# Antibody Fv design against a Chloroflexota glutaredoxin domain

The target is a glutaredoxin domain-containing protein from a Chloroflexota bacterium, and the sequence used may cover just one domain of it.

Target sequence: MSKVLVYSTIDCGYSTKLMEELDSSGIDYEKINLSLYPKRWDEVTIHTDGQKISPVMINGDDVTIGYNGLGCVY

The site spans loop residues Thr9 to Asp11 and Ser35 to Tyr37, strand residues Ser8 and Glu30 to Asn33, and helix residues Thr16 and Pro38 to Arg40.

Starting antibody Fv: VH: QVQLVQSGAEVKKPGASVKVSCRASGYNIAKYGMHWVRQAPGQGLEWMGWSDPKEDNTNYTQKFQGRVTLTTDTSINTAYMELSRLRPDDTAVYYCARNLQESYDNLYFDPWGQGTLVTVSS VL: QSVLTQPPSASGSPGQSVTISCTGTSNDGGRNNYVSWYQHHPGKAPKLMIYEVSKRASGVPDRFSGSKSGNTASLTVSGLQAEDEADYYCNSLTKGDGLVFGGGTKLTVL

Backbone model:
Amino acid sequence: MSKVLVYSTIDCGYSTKLMEELDSSGIDYEKINLSLYPKRWDEVTIHTDGQKISPVMINGDDVTIGYNGLGCVY
Amino acid sequence: QVQLVQSGAEVKKPGASVKVSCRASGYNIAKYGMHWVRQAPGQGLEWMGWSDPKEDNTNYTQKFQGRVTLTTDTSINTAYMELSRLRPDDTAVYYCARNLQESYDNLYFDPWGQGTLVTVSS
Amino acid sequence: QSVLTQPPSASGSPGQSVTISCTGTSNDGGRNNYVSWYQHHPGKAPKLMIYEVSKRASGVPDRFSGSKSGNTASLTVSGLQAEDEADYYCNSLTKGDGLVFGGGTKLTVL
């Protein structure tokens, strides 16, 4: 049904840790690699007051910024 | 049986353009990213770029910026790579390769087309 | 020149193990989690063997394995067979150029 979206970047250990946690929990999600798709940063920055931060997880209306409150800023 | 079948070999003169086709069967080309890779004689594999029809999104290595155009015609399930202003050192076998997964990750190449030899000589 | 360095050749006898290195995969921030390996027999299309460092592609026998340590990824081929004779390429992300292949390693089965 609705799919969890995870926005990630290639040099961000927090993005890696989030995805490892989701994988170990059996959660199905769609990966959006912002390093490969930089035009899609707009989908993140509308939630982060203009900040380019990774990772961001979107699950319906629920937006989680960072992994345990930590992320990579660009 | 997912397959990528490329157009036949081409012989071109320097300064010309070439357009290589890559016809997909067994899946919808609109759903997966497509990579293009070449191999010059006696050389290794060289990644040229990728195109994702889901997003009308393309990326090329800086070496090929301004000379390569990647397009997709979803009505005939076919991707194209056009390389302009050909030089003799563009002589190579050109491969298309599908992204392994339908994701916006585009990092791995499976399956590959059979390759298209492009020879550029005076 | 490739930013990923592989030895130009490797060899082993049937039944032995050979490890091919790929050095220059960047760093500590997760980029080295994007390594893949391709087998290329002359006259054929390349074939995906390993992705995400250590995951085998469909139909790839378990005698092919991948690993990483620091800036070096490795492909190990155990129980060498004649059909393993091919060129092997690593691939990974690099800063500024997206994806890049290593220079390739010609594996000879003696």
């Amino acid at each position: 049904m609705s799919k969890v979206l995870v926005y990630s970047t290639i040099d961000c250990g927090y993005s890696t840790k989030l995805m490892e946690e989701l994988d170990s929990s059996g959660i199905d999600y769609e990966k959006i690699n912002l390093s490969l798709y930089p035009k899609r940063w707009d989908e993140v920055t509308i939630h982060t007051d203009g900040q380019k931060i990774s990772p961001v997880m979107i699950n319906g209306d629920d937006v989680t910024i960072g992994y345990n409150g930590l992320g990579c800023v660009y | 049986q997912v397959q990528l079948v490329q157009s036949g070999a081409e012989v071109k003169k320097p300064g010309a353009s070439v357009k290589v086709s890559c016809r997909a069967s067994g899946y919808n080309i609109a759903k997966y990213g497509m990579h293009w890779v070449r191999q010059a004689p006696g050389q290794g594999l060289e990644w040229m770029g990728w195109s994702d029809p889901k997003e009308d999104n393309t990326n090329y290595t800086q070496k090929f910026q301004g000379r390569v155009t990647l397009t997709t015609d979803t009505s005939i399930n076919t991707a194209y790579m056009e390389l302009s202003r050909l030089r003799p050192d563009d002589t190579a076998v050109y491969y298309c390769a599908r992204n392994l997964q339908e994701s916006y990750d585009n990092l791995y190449f499976d399956p590959w087309g059979q390759g298209t030899l492009v020879t550029v000589s005076s | 020149q490739s930013v990923l360095t592989q030895p130009p050749s490797a060899s082993g006898s049937p039944g032995q193990s050979v490890t091919i290195s790929c050095t220059g995969t960047s760093n500590d921030g997760g980029r080295n989690n994007y390594v893949s390996w391709y087998q290329h027999h002359p006259g054929k299309a390349p074939k995906l063997m390993i992705y995400e460092v250590s995951k085998r592609a469909s139909g790839v026998p378990d005698r092919f394995s991948g690993s990483k340590s620091g800036n070096t990824a490795s492909l190990t081929v155990s129980g060498l067979q004649a059909e393993d004779e091919a060129d092997y390429y690593c691939n990974s992300l690099t800063k500024g150029d997206g994806l890049v292949f290593g220079g390739g390693t010609k594996l000879t089965v003696l």

Binder residues are labelled heavy or light and numbered sequentially along each chain. However plausible they look, all structures and binding effects here are computed predictions, not measurements.

## Heavy CDR-H3 and neighboring loops

The first variant carries heavy p.Tyr104Gln in CDR-H3. The starting design, which is the current lead, cannot be placed reliably on the target, so the tyrosine's partners are unknown. The binder with this substitution is a weaker predicted hit than the lead. Its placement is also uncertain, leaving no contacts to explain the drop.

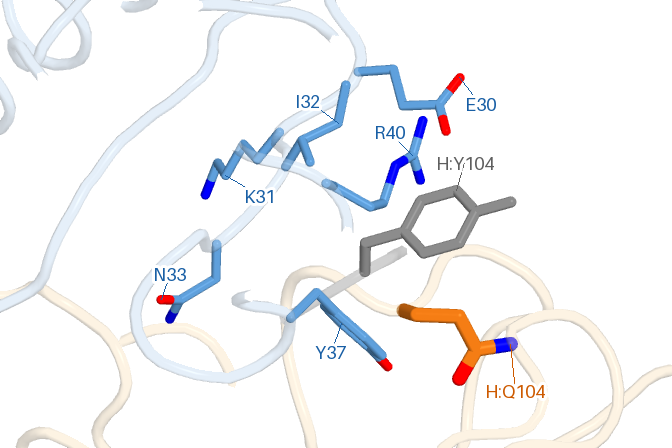
Heavy p.Tyr104Gln, with the old side chain in gray, the new one in orange and target residues, including Ile32, Asn33 and Tyr37, in blue. These views use one predicted model apiece and draw its polar contacts as dashes; the text follows the consensus of the predictions, so the two can differ.

Heavy p.Asp105Trp replaces the adjacent aspartate, also without known partners, with a large aromatic. For this substitution, the model expects binding to fall. No dependable structure shows whether added bulk or lost charge matters.

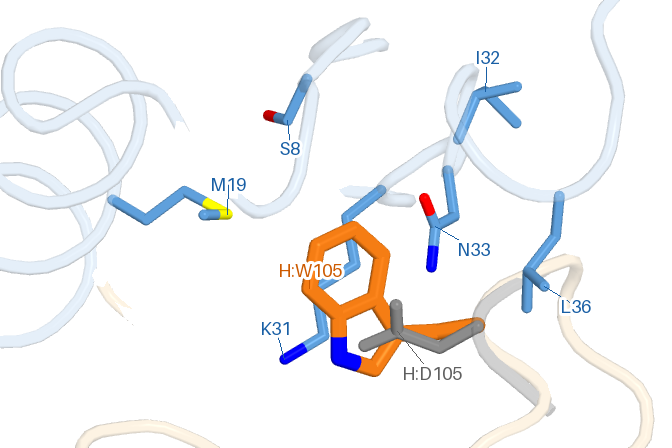
Heavy p.Asp105Trp with target Lys31, Ile32, Asn33 and Leu36.

Heavy p.Asp56Arg and p.Asn57Arg add positive charge to CDR-H2, while heavy p.Tyr104Thr removes a ring; none of the old residues has assignable contacts. Looking at the trio, the predicted binding verdict is unfavorable. The complex stays unresolved, as does the cause.

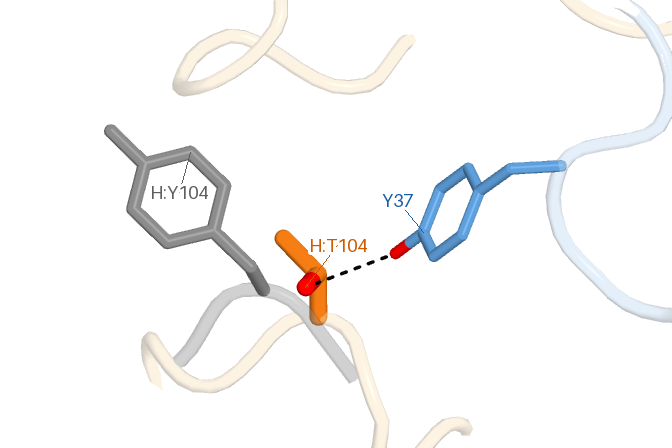
Heavy p.Tyr104Thr with target Tyr37, the old binder overlaid on the new pose.

Heavy p.Asp52Phe, heavy p.Asp105Trp and light p.Gly30Ile put hydrophobic groups at positions whose partners are still undefined. The computed verdict on them is reduced binding. The extra nonpolar surface does not yield a credible docking.

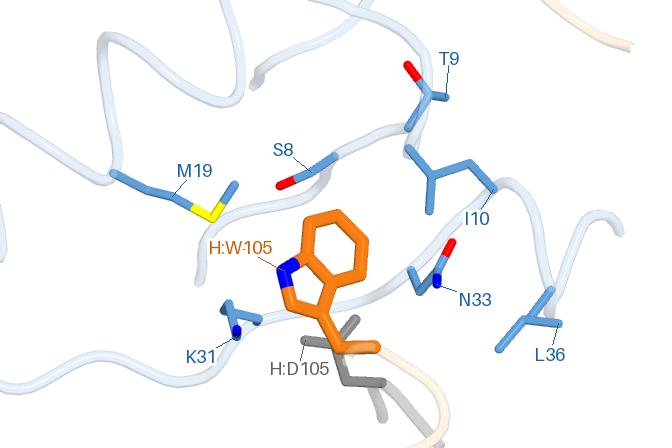
Heavy p.Asp105Trp with target Ile10, Lys31, Asn33 and Leu36.

Heavy p.Asp105Ile exchanges the same unplaced aspartate for a branched hydrocarbon. It appears detrimental to predicted binding, so the starting design remains the lead. There are again no trustworthy contacts, but the losses with both isoleucine and tryptophan suggest that this position prefers a polar or acidic group.

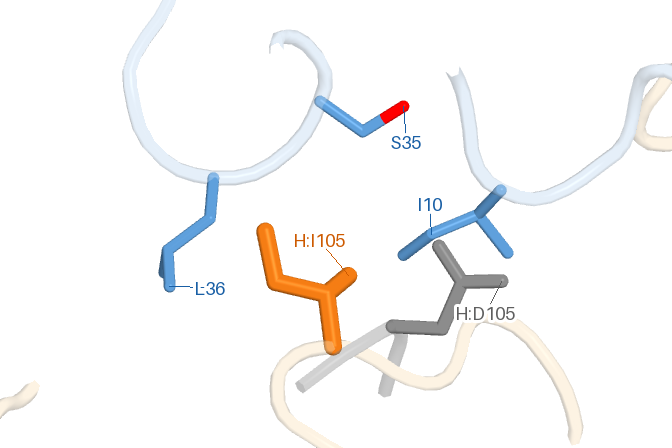
Heavy p.Asp105Ile with target Ile10, Ser35 and Leu36, the old binder overlaid on the new pose.

Heavy p.Gln101Glu turns a CDR-H3 amide with no known partner into an acid of similar shape. As a result, predicted affinity increases, and this variant becomes the current lead. The complex is now defined well enough to read, yet heavy Glu101 makes no lasting contact with the target. Its effect may be indirect, through loop shape or overall charge.

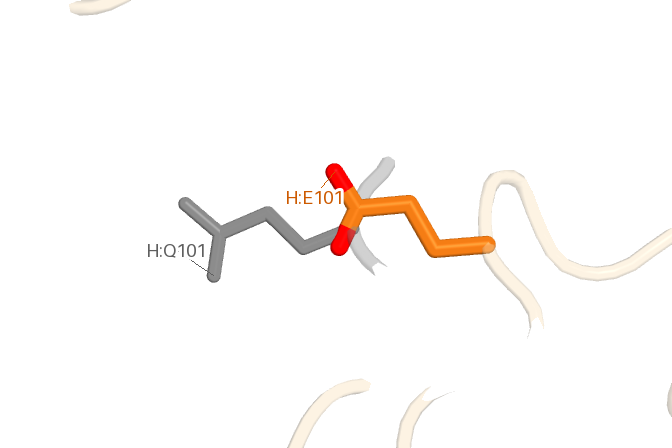
Heavy p.Gln101Glu, with no target residue near enough to draw.

## The loops around target Ile10, Leu36 and Tyr37

The next variant combines heavy p.Asp52Tyr, light p.Gly29Ser and light p.Leu93Met. In the lead, heavy Asp52 lies against target Tyr37 and hydrogen-bonds to it, light Leu93 nestles against target Ile10 and Leu36, and light Gly29 has no stable partner. This binder is a weaker predicted hit than the current lead. It loses its defined placement, perhaps because the fit at target Tyr37 or the hydrophobic patch is disturbed.

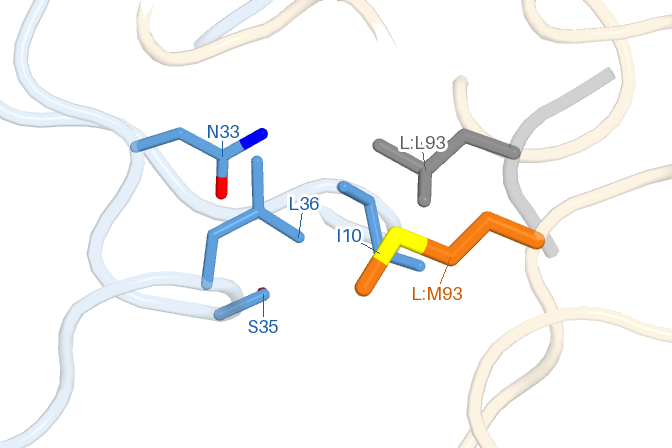
Light p.Leu93Met with target Ile10, Asn33, Ser35 and Leu36.

Heavy p.Ile29Val, light p.Gly30Val and light p.Thr94Ser alter peripheral positions: light Thr94 grazes target Ile10, and the others make no consistent contact. For this set, the model expects binding to rise, and all three pass into the lead.

Light Ser94 still only grazes target Ile10, and neither valine engages the target. Elsewhere, heavy Asp105 gains packing and a hydrogen bond with target Asn33, while light Tyr34 loses its bond to that residue. Light Asn32 also bonds to the backbone of target Ile10. A subtle repositioning of the loops is a plausible cause, with no single substitution identifiable as its source.

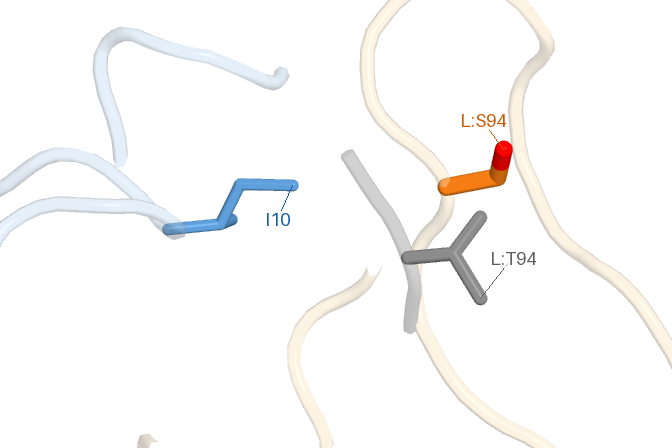
Light p.Thr94Ser with target Ile10.

Heavy p.Asn57Gln and p.Ser103Thr come together with light p.Arg31Asp and p.Gly98Leu. Heavy Asn57 hydrogen-bonds to the backbone of target Leu36 and rests on target Tyr37, which heavy Ser103 brushes. Neither light residue has a steady partner. Looking at these four, the predicted binding verdict is favorable, and the variant takes over as the current lead.

Light Asp31 now sits against target Ile10 and Asp11 and bonds to the latter's backbone, while light Leu98 covers target Leu36. Heavy Thr103 bonds to target Tyr37 through its own backbone, and heavy Gln57 keeps only the packing on that ring. The heavy Asp56 backbone gains a bond to target Lys39, and light Tyr34 regains target Asn33. In exchange, heavy Glu55 loses a salt bridge to target Arg40, and heavy Asp105 gives up its recently gained contacts with target Asn33. Better coverage of the hydrophobic patch and new backbone bonds probably outweigh these losses, though the credit belongs to the group.

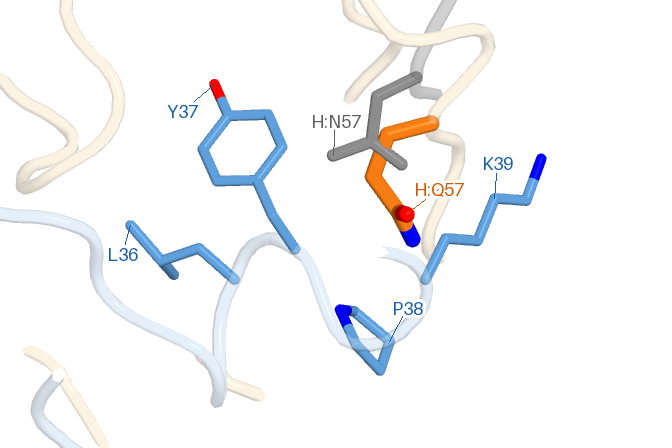
Heavy p.Asn57Gln with target Leu36, Tyr37, Pro38 and Lys39.

## The Tyr37 face and the Asp11 loop of the target

Heavy p.Trp50Leu and p.Tyr104Leu are combined with light p.Ser26Pro and p.Leu98Tyr. Both heavy aromatics press against target Tyr37, and heavy Tyr104 also meets target Ile32 and pairs backbone to backbone with target Asn33. Light Ser26 hydrogen-bonds to target Asp11, and light Leu98 covers target Leu36. The computed verdict on the combination is greatly reduced binding. No reliable complex remains, possibly because the leucines cannot replace the broad rings and proline lacks serine's hydroxyl.

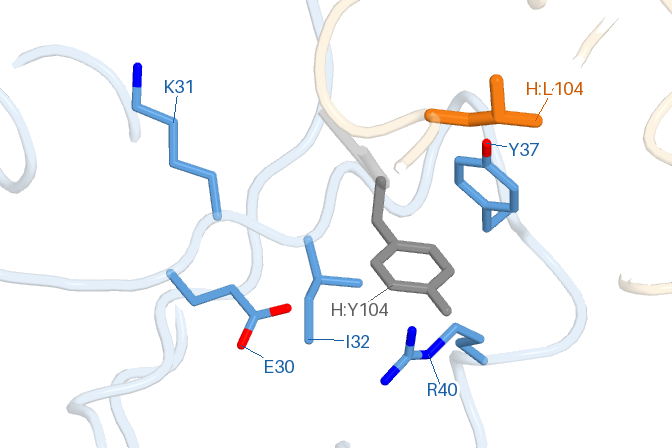
Heavy p.Tyr104Leu with target Ile32, Tyr37 and Arg40, the variant overlaid on the earlier design's pose.

Another variant carries heavy p.Asp56Glu, light p.Asp31His and light p.Tyr34Thr. Heavy Asp56 holds target Lys39 by a salt bridge and a backbone hydrogen bond, light Asp31 engages target Ile10 and Asp11, and light Tyr34 bonds to target Asn33. The set appears detrimental to predicted binding. Heavy Glu56 keeps the backbone bond but not the salt bridge, light His31 merely skims target Thr16, and light Thr34 has no stable contact. Reach and geometry probably matter, since even the charge-preserving change loses its ion pair.

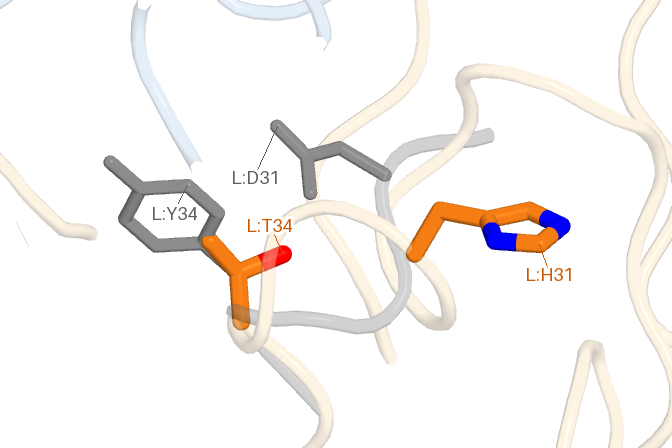
Light p.Asp31His and p.Tyr34Thr, the old binder overlaid on the new pose, with no target residue near enough to draw.

Heavy p.Asp52Asn and p.Tyr104Ser accompany light p.Gly29Tyr and p.Lys95Arg. Both old heavy residues contact target Tyr37, light Gly29 brushes target Asp11, and light Lys95 lies against that acid in a salt bridge. As a result of these substitutions, predicted affinity decreases sharply. The binder can no longer be placed with confidence. Losing the heavy Tyr104 ring is one candidate cause, but it cannot be separated from the others.

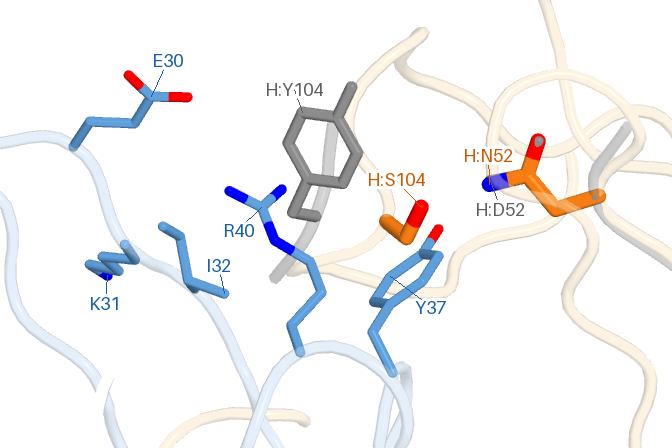
Heavy p.Tyr104Ser and p.Asp52Asn with target Ile32, Tyr37 and Arg40, the variant overlaid on the earlier design's pose.

Heavy p.Trp50Leu returns with heavy p.Asp105Glu, light p.Val30Tyr and light p.Leu93Thr. Heavy Trp50 rests on target Tyr37, while heavy Asp105 forms a close salt bridge with target Lys31 and bonds through its backbone to target Asn33. Light Val30 skims target Asp11, and light Leu93 contacts target Ile10 and Leu36. This binder is a far weaker predicted hit than the current lead. Its docking is uncertain, so reduced nonpolar packing at heavy 50 and light 93 is only a possible explanation.

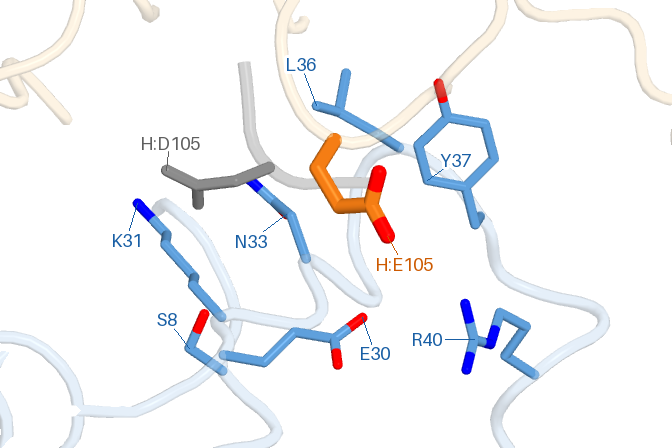
Heavy p.Asp105Glu with target Lys31, Asn33, Leu36 and Tyr37.

Heavy p.Asp52Phe, alone this time, replaces the aspartate that touches and hydrogen-bonds to target Tyr37. For this substitution, the model expects binding to fall steeply. Heavy Phe52 still lies against the tyrosine, but the hydrogen bond is gone. The position likely needs a compact polar partner for the tyrosine's hydroxyl. That fits the earlier loss with bulky tyrosine here, while asparagine, tried only among other changes, cannot be judged separately.

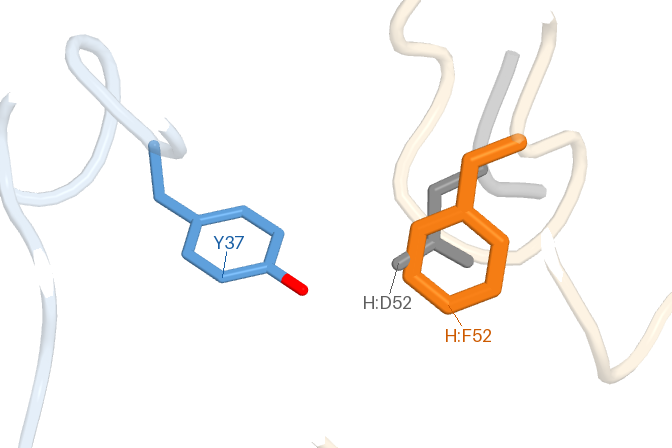
Heavy p.Asp52Phe with target Tyr37.

## Target Leu36 and the charged rim

Heavy p.Asn106Thr joins light p.Asp31Asn and the reversion light p.Leu98Gly. Heavy Asn106 grazes target Leu36, light Leu98 packs against it, and light Asp31 engages target Ile10 and Asp11. Looking at this variant, the predicted binding verdict is strongly unfavorable. Heavy Thr106 only brushes target Leu36 and Tyr37, and neither new light residue holds a contact. Light Tyr34 picks up target Ile10, but the heavy Asp105 backbone releases target Asn33. This suggests that light Asp31, light Leu98 or both contribute to the earlier gain.

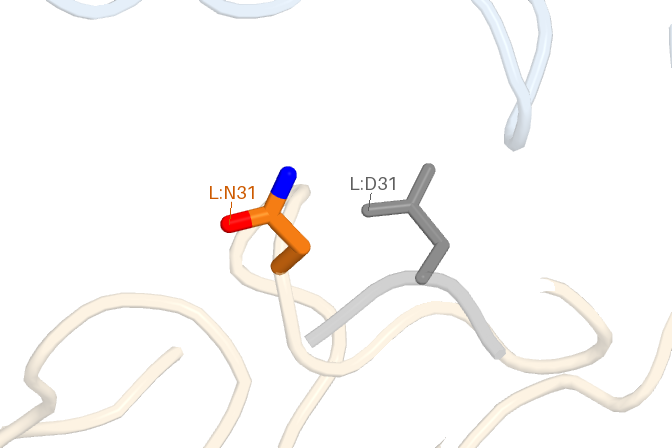
Light p.Asp31Asn, the old binder overlaid on the new pose, with no target residue near enough to draw.

Heavy p.Gln57Asn, p.Glu102Gln and p.Tyr104Arg form the next variant. Heavy Gln57 rests on target Tyr37, heavy Glu102 has no steady partner, and heavy Tyr104 packs against target Ile32 and Tyr37. The computed verdict on them is much reduced binding.

Heavy Arg104 keeps the backbone pairing with target Asn33 and the contact with target Tyr37, and adds a salt bridge to target Glu30. However, it leaves target Ile32 and presses against the like-charged target Arg40. Heavy Asn57 trades its packing for a bond to the target Leu36 backbone, and heavy Gln102 stays unengaged. Heavy Trp50 and Asp52 stop packing against target Tyr37, and heavy Asp56 loses its backbone bond to target Lys39. The new ion pair apparently cannot offset repulsion and looser packing.

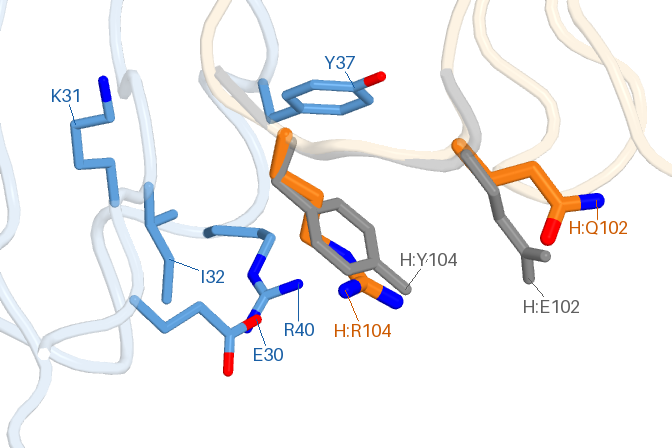
Heavy p.Tyr104Arg and p.Glu102Gln with target Glu30, Ile32, Tyr37 and Arg40.

Heavy p.Glu55Trp is tried with light p.Asn33Gln and p.Lys95Glu. Heavy Glu55 leans on target Tyr37, light Asn33 hydrogen-bonds to target Thr16, and light Lys95 pairs with target Asp11. The combination appears highly detrimental to predicted binding. Heavy Trp55 reaches target Tyr37 and Arg40, but light Gln33 only skims target Ile10, and light Glu95 sets an acid against target Asp11. Target Asn33 loses its bonds with heavy Asp105 and light Tyr34, and target Lys31 loses its salt bridge with light Glu52. The charge reversal is a likely contributor, though it is not tested alone.

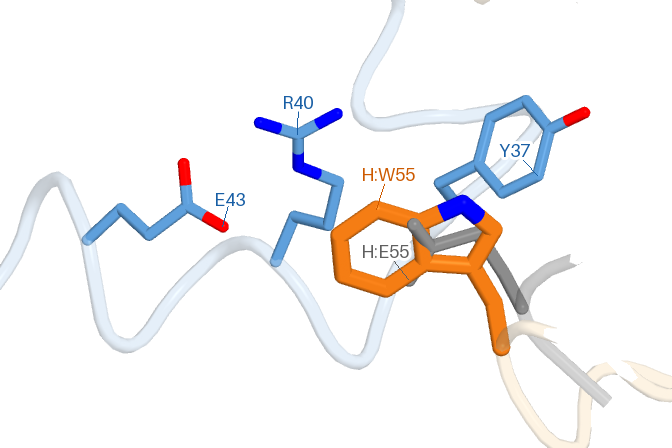
Heavy p.Glu55Trp with target Tyr37, Arg40 and Glu43.

Heavy p.Thr103Arg, p.Tyr104Ile and p.Asp105Arg come with light p.Gly29Asn. The old heavy stretch runs along target Lys31, Ile32, Asn33 and Tyr37, while light Gly29 grazes target Asp11. As a result of these substitutions, predicted affinity decreases greatly. No dependable complex emerges, but arginines near target Lys31 and Arg40 could be repelled, and the aromatic ring is again missing.

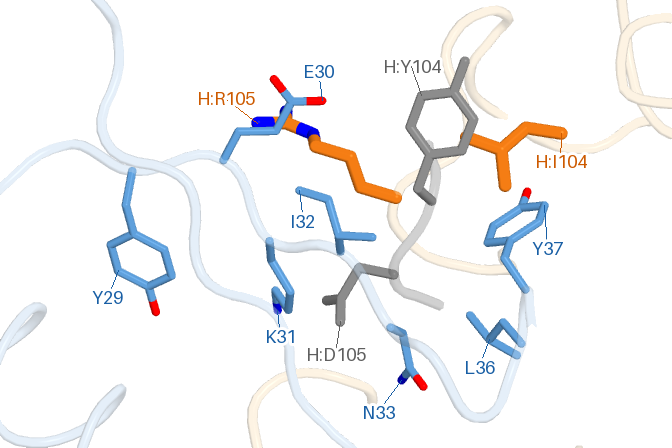
Heavy p.Asp105Arg and p.Tyr104Ile with target Lys31, Ile32, Asn33 and Tyr37.

## The whole interface

The best design overall carries heavy p.Ile29Val, p.Asn57Gln, p.Gln101Glu and p.Ser103Thr, with light p.Gly30Val, p.Arg31Asp, p.Thr94Ser and p.Gly98Leu. It is predicted to bind far better than the starting Fv, and its interface is modelled with confidence.

Final Fv: VH: QVQLVQSGAEVKKPGASVKVSCRASGYNVAKYGMHWVRQAPGQGLEWMGWSDPKEDQTNYTQKFQGRVTLTTDTSINTAYMELSRLRPDDTAVYYCARNLEETYDNLYFDPWGQGTLVTVSS VL: QSVLTQPPSASGSPGQSVTISCTGTSNDGVDNNYVSWYQHHPGKAPKLMIYEVSKRASGVPDRFSGSKSGNTASLTVSGLQAEDEADYYCNSLSKGDLLVFGGGTKLTVL

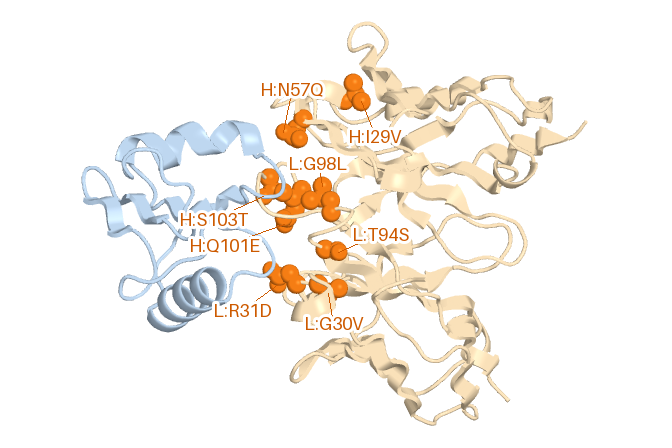
The final complex, with the target in pale blue, the binder in pale orange and side chains that differ from the start as orange spheres.

The predictions favor a binder that surrounds target Tyr37, using aromatics at heavy 50 and 104, a small hydrogen-bonding aspartate at heavy 52, and support from heavy Glu55, Gln57 and the Thr103 backbone. They favor leucines at light 93, light 98 and heavy 107 over the patch formed by target Ile10 and Leu36.

Around that core, the favored charges are complementary: heavy Asp56 for target Lys39, heavy Asp105 and light Glu52 for target Lys31, and light Lys95 for target Asp11. Light Ser26 and Asp31 hydrogen-bond to target Asp11, light Asn33 to target Thr16, and light Tyr34 and the CDR-H3 backbone to target Asn33. Glutamate at heavy 101 is favored despite having no steady contact.

The predictions argue most directly against phenylalanine at heavy 52, hydrophobic residues at heavy 105 and giving up heavy Tyr104. On the less direct evidence of combined substitutions, they also discourage trimming the hydrophobic contacts or bringing like-charged groups up against the side chains of target Asp11 and Arg40.